The target is plastocyanin from Mesorhizobium.

Target sequence: MSAKIDRRLALQIGALALSAAAFGEKRAFADGKVTQIKVGKSADGSMGFDPKEVTITAGDTVEWSNETTFEHTVTPDADSTGKFEGTDSLKPKQKYSTTIKASADPIHYHCDFHPTMKGTIIVK

Starting antibody Fv, numbered sequentially along each chain: VH: EVQLVQSGAEVKKPGESLKISCKGSGYNFTDSWIGWVRQMPGKGLEWMGIIFPRKSIIRYSPSFQGQVTISADKSISTAYLQWSSLKASDTAMYYCAREVFNDGDEPYFAYWGQGTLVTVSS VL: QSVLTQPPSVSGAPGQRVTISCTGSSSNIGAGAFVHWYQQLPGTAPKLLIYGNNNRPSGVPDRFSGSKSGTSASLAITGLQSEDEADYYCQSREAGDNIRVFGGGTKLTVL

This is the structural model for those sequences.
């Protein structure tokens, strides 16, 4: 079928996160919007997530981009454990992305290294 | 009141193991980084590493990576610095210190333990 | 570790002004990392003196001040008093790896 073409694509997907899904649909993995969140310094010098609050649709992807010179984390708050995995290390210039599923409650998260850095994801 | 209370002075021989402690009180222990700082006799301060106890996230100075082990037991609000095999050159004062930050600032060592003197000699 | 360079010693007479320099590099202070200062009186643990380049914690007299410019920082002490005789350390951070670094320390002698 597309074994010749899909061999390279399957290896990329399989090497990354594949699993699954795979099947039946060439663009099945590109659904939903990508919402960008920057980790940056505000004009007052404070570290923060920008925007601090985002509203998304279930199935959307959220991508954090570290625009600072410092390491950060993206860590679900205790009331949001399991809503997404997060990352324990987001180095300068790195990005972290995750797909967000339906949630009736707001999803709260923070940076472990900077406890005053807080963010919220609302899923419509 | 925030306090960091360290274990008492130690006199050891080369090759022996050692684990010294730093107990924090007066704040939420799991919400702050605890660092370890060495001061050799007559010398300056050297940052050894730091731990975030809630998740046991640890960062070592390159000079101390593989030379010591930093750990914590959050159930008793205590951080540890440990050697598997002491050397005479480990003779020093060892401080623990709690990092804090305020809005707009990078973290800094606001609170310090009293120090633990470790003497390693034959 | 990167080197934050401080003069080994400085001295001054009571009432005078002294400064203690802290010279870093493009990988720490020059990358925007903040500078903190600690005072260590003889036989005691270090104590926070200045944080975030120029902020004084409660209880630190206003004759202590800090500044940062380019790749360097400076601690100024005005109205020098005999109890200011101590070792002073600057501290910053390597950008990227979040490694903390101390200066070599400066012994202040009050003449």
């Amino acid at each position: 079928m597309s074994a010749k073409i899909d061999r390279r694509l399957a290896l990329q997907i399989g090497a990354l996160a594949l699993s699954a899904a795979a099947f039946g649909e060439k663009r099945a993995f590109a659904d939903g919007k990508v919402t960008q969140i920057k980790v940056g310094k505000s004009a007052d010098g404070s570290m923060g997530f920008d925007p601090k609050e985002v509203t998304i649709t279930a199935g959307d992807t959220v991508e954090w981009s570290n625009e600072t010179t410092f390491e950060h984390t993206v860590t679900p708050d205790a009331d949001s454990t399991g809503k997404f995995e997060g990352t324990d290390s987001l180095k300068p210039k790195q990005k972290y992305s995750t797909t967000i599923k339906a949630s009736a409650d707001p999803i709260h998260y923070h940076c472990d290294f900077h406890p005053t850095m807080k963010g919220t994801i609302i899923v419509k | 009141e925030v306090q960091l209370v360290q274990s008492g002075a130690e006199v050891k021989k080369p090759g022996e193991s050692l684990k010294i402690s730093c107990k924090g009180s007066g704040y939420n222990f799991t919400d702050s980084w605890i660092g370890w700082v060495r001061q050799m006799p007559g010398k300056g301060l050297e940052w050894m590493g730091i731990i975030f106890p809630r998740k046991s996230i640890i960062r070592y100075s390159p000079s101390f990576q593989g030379q010591v082990t930093i750990s914590a037991d959050k159930s008793i609000s205590t951080a540890y610095l440990q050697w598997s095999s002491l050397k005479a050159s480990d003779t020093a004062m060892y401080y623990c210190a709690r990092e804090v930050f305020n809005d707009g600032d990078e973290p800094y060592f606001a609170y310090w333990g009293q120090g633990t003197l470790v003497t390693v000699s034959s | 570790q990167s080197v934050l360079t401080q003069p080994p010693s400085v001295s001054g007479a009571p009432g005078q002004r002294v400064t203690i320099s802290c010279t870093g590099s493009s990988s720490n202070i020059g990358a925007g990392a903040f500078v903190h200062w600690y005072q260590q009186l003889p036989g005691t643990a270090p104590k926070l003196l200045i944080y975030g380049n120029n902020n004084r914690p409660s209880g630190v007299p206003d004759r202590f001040s800090g500044s940062k410019s380019g790749t360097s920082a400076s601690l100024a002490i005005t109205g020098l008093q005999s109890e200011d005789e101590a070792d002073y350390y600057c501290q910053s951070r390597e950008a990227g790896d979040n490694i903390r670094v101390f200066g070599g320390g400066t012994k202040l002698t009050v003449l």

All structures here are computed, and every effect on binding is a prediction that no experiment has checked.

Heavy-chain R59Y + light-chain N98F is disfavored by the calculation relative to its parent, the starting design. In the parent, heavy-chain Arg59 forms a salt bridge with target Glu71, which light-chain Asn98 only grazes. The mutant cannot be placed reliably on the target. Tyrosine has no charge to offer Glu71, a plausible cost, though either mutation could be responsible.

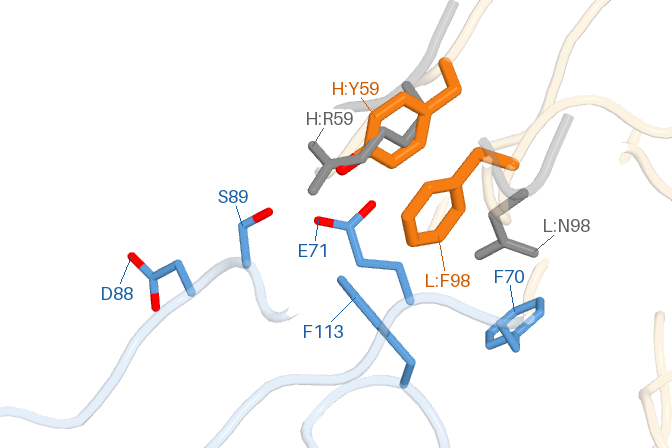
Heavy-chain R59Y + light-chain N98F near target Phe70 and Glu71, with old side chains gray, new ones orange and target residues blue. These views use one predicted model apiece and draw its polar contacts as dashes; the discussion ignores those that don't recur across predictions.

Heavy-chain K55R + heavy-chain I57V + light-chain A31Q is predicted to be harmless but no improvement, so the parent stays. Heavy-chain Arg55 keeps the lysine's salt bridges to target Asp88 and Asp112, and Val57, like isoleucine, rests against target Phe113. Light-chain residue 31 remains marginal. The main chemistry is conserved, and a new salt bridge from light-chain Asp97 to target Lys91 brings no net gain.

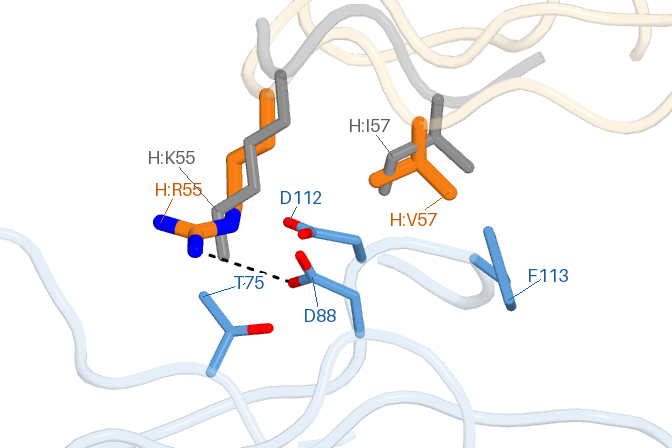
Heavy-chain K55R + I57V with target Thr75, Asp88, Asp112 and Phe113.

Heavy-chain F52Y + light-chain D97N is expected to be a weaker binder. The parent's heavy-chain Phe52 lies against target Asp112, while light-chain Asp97 just reaches target Lys91. The added hydroxyl may fit poorly, or the lost charge may matter, but the mutant's geometry is too uncertain to tell.

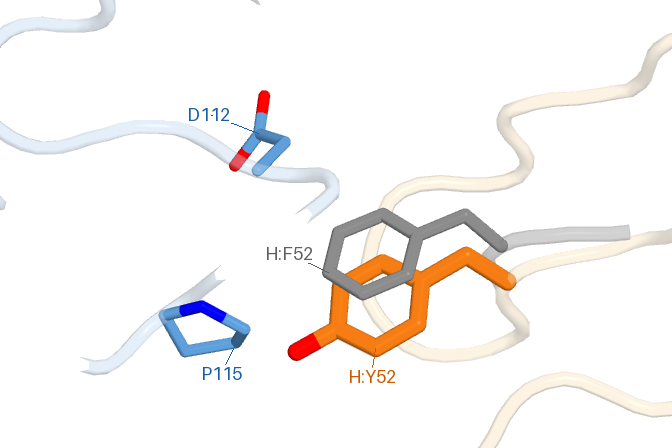
Heavy-chain F52Y beside target Asp112 and Pro115.

Heavy-chain R59N alone is predicted to destabilize the complex. No dependable binding mode emerges. Asparagine is short and neutral, so loss of the salt bridge to target Glu71 is the natural inference.

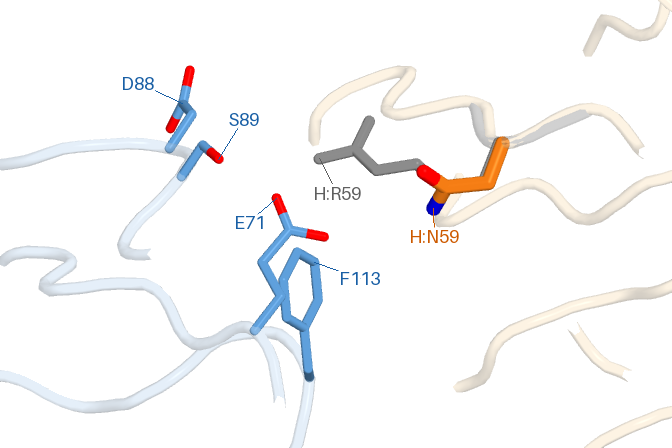
Heavy-chain R59N, overlaid on the parent's pose, near target Glu71 and Asp88.

Heavy-chain R59M + F101M + G104T is inferior by the score. It removes both the charge that pairs with target Glu71 and the ring that covers target Phe113, His114 and Pro115; the glycine has no lasting contact to lose. The new contacts are unresolved, and the blame cannot be divided.

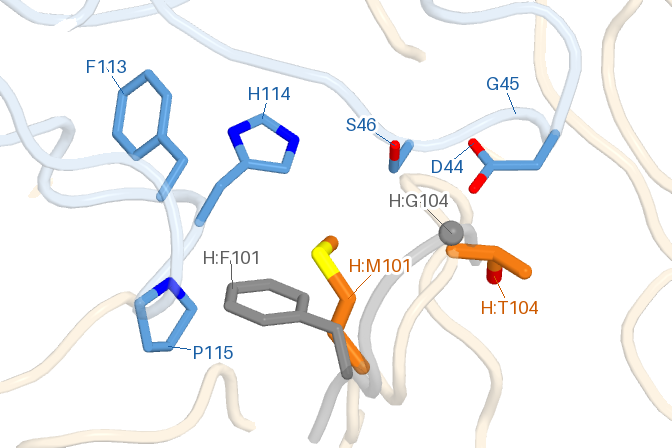
Heavy-chain F101M + G104T near target Ser46, Phe113, His114 and Pro115.

Heavy-chain R59K is predicted to be harmful. Lysine preserves the positive charge, yet the mutant finds no well-defined position on the target. This suggests that pairing with target Glu71 also depends on arginine's reach or its flat guanidinium group, which can donate hydrogen bonds to both carboxylate oxygens.

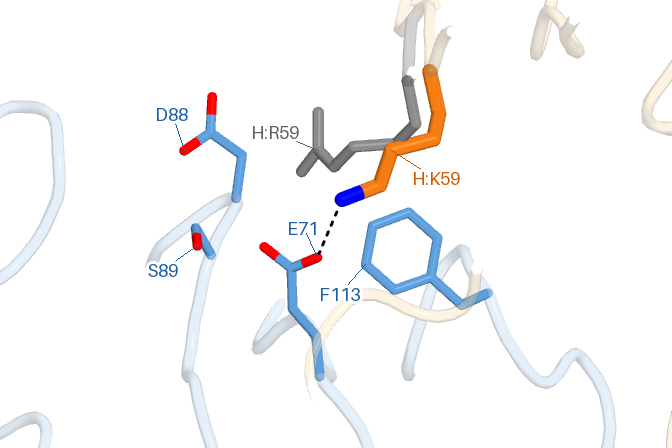
Heavy-chain R59K with target Glu71, Asp88, Ser89 and Phe113.

Heavy-chain W33K + R54L is strongly disfavored by the calculation. In the parent, heavy-chain Trp33 presses against target Phe113, and heavy-chain Arg54 makes a hydrogen bond to target His110 and a salt bridge to Asp112. The mutant's placement is unreliable, but putting a charge by an aromatic ring and a hydrocarbon by an acid probably mismatches both sites.

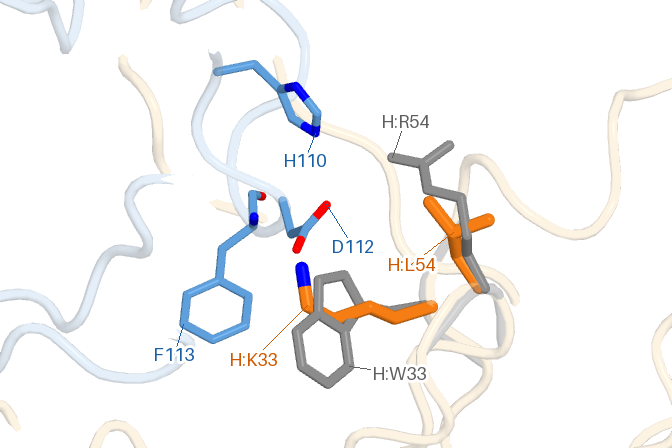
Heavy-chain W33K + R54L, overlaid on the parent's pose, with target His110, Asp112 and Phe113.

Heavy-chain G104F + light-chain A95F is predicted to stabilize the complex and becomes the parent. Heavy-chain Phe104 meets target Ser46, where glycine had no steady partner. Light-chain Phe95 settles against target Thr69, which alanine only brushed. Larger side chains in both CDR3 loops appear to cover unused surface, although their separate contributions are unknown.

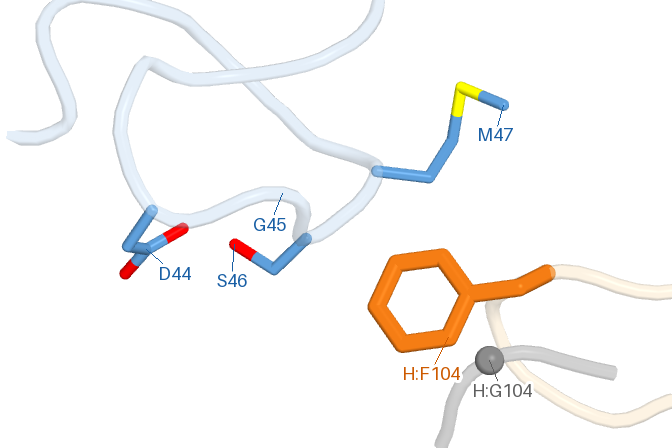
Heavy-chain G104F beside target Asp44, Gly45, Ser46 and Met47.

Heavy-chain K55D + R59N + F101R is expected to be a much weaker binder than this new parent. An acid replaces the lysine that bridges target Asp88 and Asp112, target Glu71 loses its arginine partner, and a charge replaces the ring against target Phe70 and Phe113. Repulsion and lost packing are likely causes, though there is no trustworthy structure to show them.

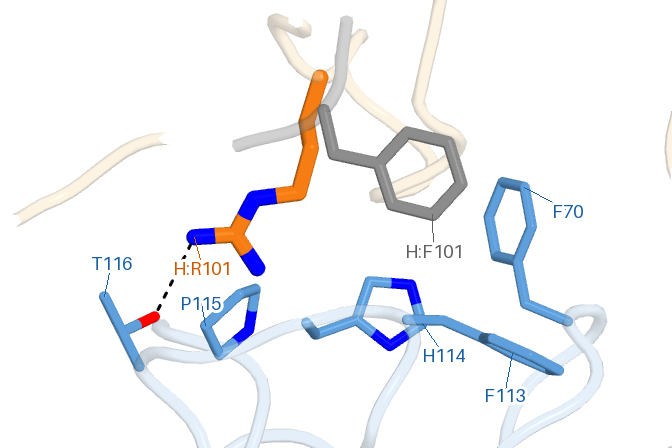
Heavy-chain F101R among target Phe70, Phe113 and His114.

Heavy-chain F101Y is level with the parent by the score and is not kept. The ring trades contact with target Phe70 and Phe113 for contact with His114, while light-chain Asn98 comes to rest on target Glu71. Either aromatic residue seems acceptable here.

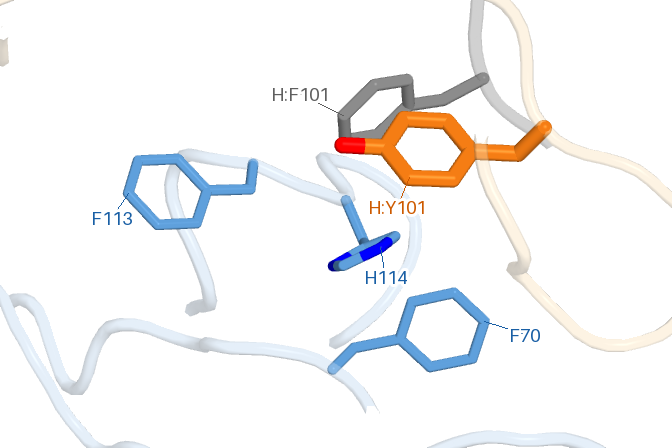
Heavy-chain F101Y with target Phe70, Phe113 and His114.

Heavy-chain R54K + heavy-chain F101Y + light-chain D97E is favored by the calculation, and all three mutations pass into the parent. Heavy-chain Lys54 retains the salt bridge to target Asp112 and also packs against it, and the tyrosine again meets target His114. Light-chain Glu97 just reaches target Lys91, whereas the shorter aspartate had no stable contact in the preceding parent. Since F101Y alone is neutral, the gain probably involves one or both of its companions.

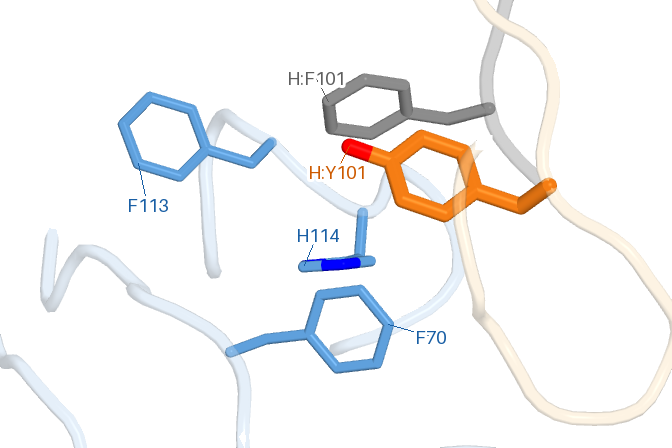
Heavy-chain F101Y near target Phe70, Phe113 and His114.

Heavy-chain K55R + F104L leaves the prediction essentially unchanged, and the parent stands. The arginine keeps the salt bridges to target Asp88 and Asp112 and adds a hydrogen bond to Thr75. The leucine loses the backbone hydrogen bond that heavy-chain Phe104 makes with target Lys41. Gains and losses may cancel, but the binder also shifts position, which complicates the comparison.

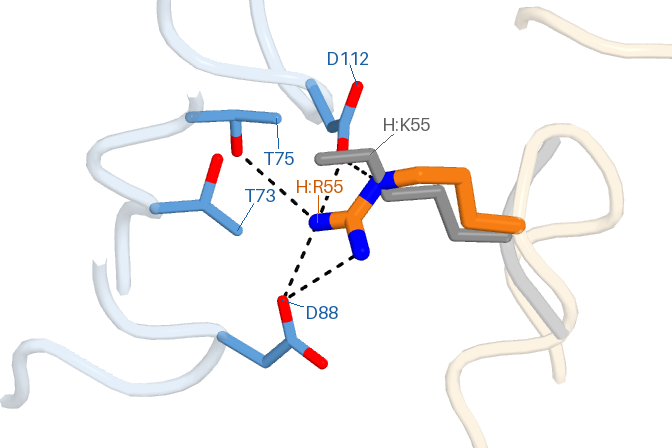
Heavy-chain K55R near target Thr75, Asp88 and Asp112, with the parent overlaid on the new pose.

Heavy-chain P107A + light-chain F95A is predicted to be harmless, without a gain that would carry it forward. The alanines give up packing on target Phe70 and Thr69, respectively, and light-chain Arg93 loses its hydrogen bonds to Thr69. Meanwhile, heavy-chain Asp103 gains hydrogen bonds to target Met47 and Thr116. Such compensation may hide the value of the trimmed side chains.

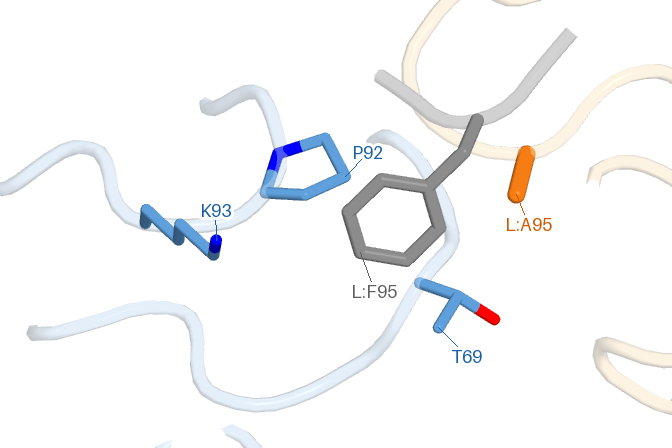
Light-chain F95A with target Thr69, Pro92 and Lys93.

Light-chain A33V is superior by the score and becomes the parent. Neither alanine nor valine makes steady contact with the target, so direct contacts do not explain the result. Elsewhere, heavy-chain Asp31 meets target Pro115 and heavy-chain Glu106 hydrogen-bonds to target Thr69, while other contacts disappear. An indirect effect on loop positioning is possible.

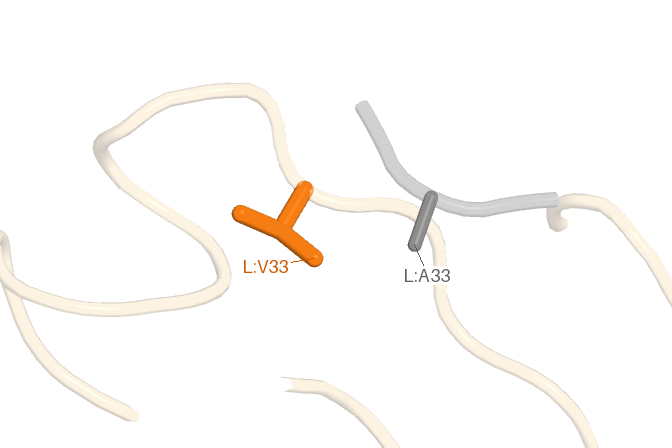
Light-chain A33V, with no target residue near enough to be drawn.

Heavy-chain F104Y + light-chain G96L is predicted to be helpful, and both mutations are retained. Light-chain Leu96 lies against target Lys93, whereas glycine only skimmed Lys91 and Pro92; the hydrocarbon stem of a lysine can suit a nonpolar partner. Heavy-chain Tyr104 stays peripheral, lightly touching target Lys41 and Met47. Leucine makes the clearer new contact, but its effect is not isolated, and hydrogen bonds to target Thr69 are lost elsewhere.

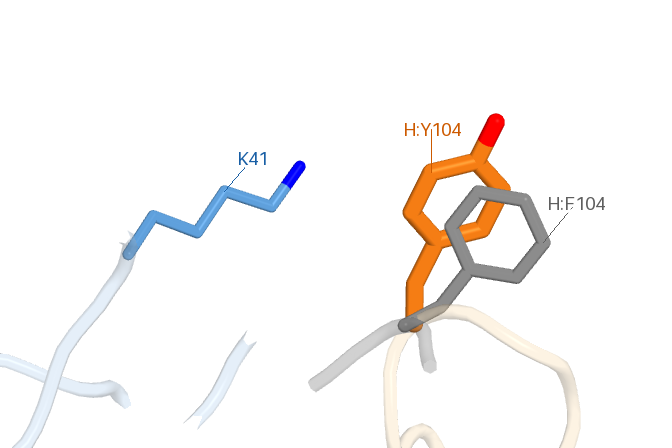
Heavy-chain F104Y beside target Lys41.

Light-chain F95W + E97F is predicted to destabilize the complex and is dropped. Tryptophan covers the same target residues as phenylalanine: Thr69, Pro92 and Lys93. Light-chain Glu97, however, forms a salt bridge with target Lys91 in this parent, and its replacement finds no steady partner. Neighboring light-chain Leu96 and Asn98 also lose their packing. The missing charge pair is a likely cause, though the bulkier tryptophan could disturb the loop.

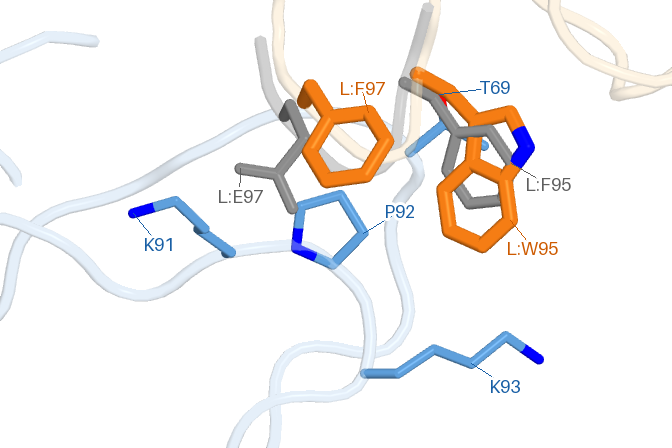
Light-chain F95W + E97F with target Thr69, Lys91, Pro92 and Lys93.

The best design overall carries heavy-chain R54K + F101Y + G104Y and light-chain A33V + A95F + G96L + D97E. It is expected to be a much stronger binder than the starting design, and its interface is modeled with moderate confidence.

Final sequence: VH: EVQLVQSGAEVKKPGESLKISCKGSGYNFTDSWIGWVRQMPGKGLEWMGIIFPKKSIIRYSPSFQGQVTISADKSISTAYLQWSSLKASDTAMYYCAREVYNDYDEPYFAYWGQGTLVTVSS VL: QSVLTQPPSVSGAPGQRVTISCTGSSSNIGAGVFVHWYQQLPGTAPKLLIYGNNNRPSGVPDRFSGSKSGTSASLAITGLQSEDEADYYCQSREFLENIRVFGGGTKLTVL

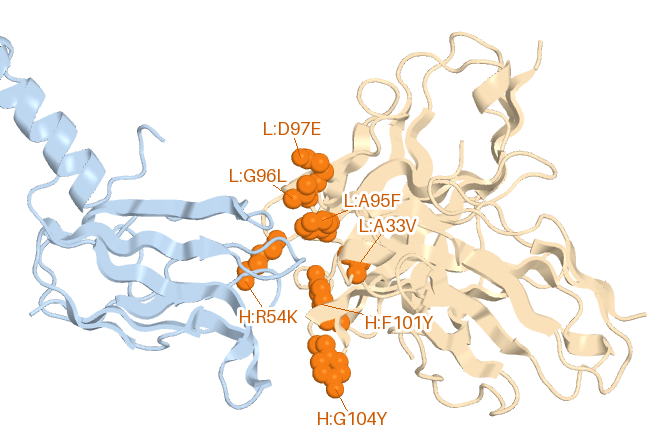
The whole final complex, with the target pale blue, the binder pale orange and side chains that differ from the start as orange spheres.

Against this target, the predictions favor positive charges facing its acidic loop residues. Heavy-chain position 59 calls for arginine opposite target Glu71, and even lysine falls short. Heavy-chain positions 54 and 55 accept lysine or arginine, the first pairing with target Asp112 and the second with both Asp88 and Asp112; the best design has lysine at each. Alongside them, the favored designs keep aromatic rings over target Phe113 and His114: heavy-chain Trp33, Phe52, and phenylalanine or tyrosine at 101.

On the light chain, the calculations favor a CDR3 that covers target Thr69 and Lys91 through Lys93, with Phe95 and Leu96 for packing and Glu97 for charge pairing, although these were tested only in combinations. Light-chain Val33 appears to help indirectly, and heavy-chain position 104 tolerates several bulky residues. The changes to avoid, by these predictions, are replacing heavy-chain Arg59 and, on the evidence of combined mutations, removing or reversing the other paired charges or putting charged side chains in place of the rings around target Phe113.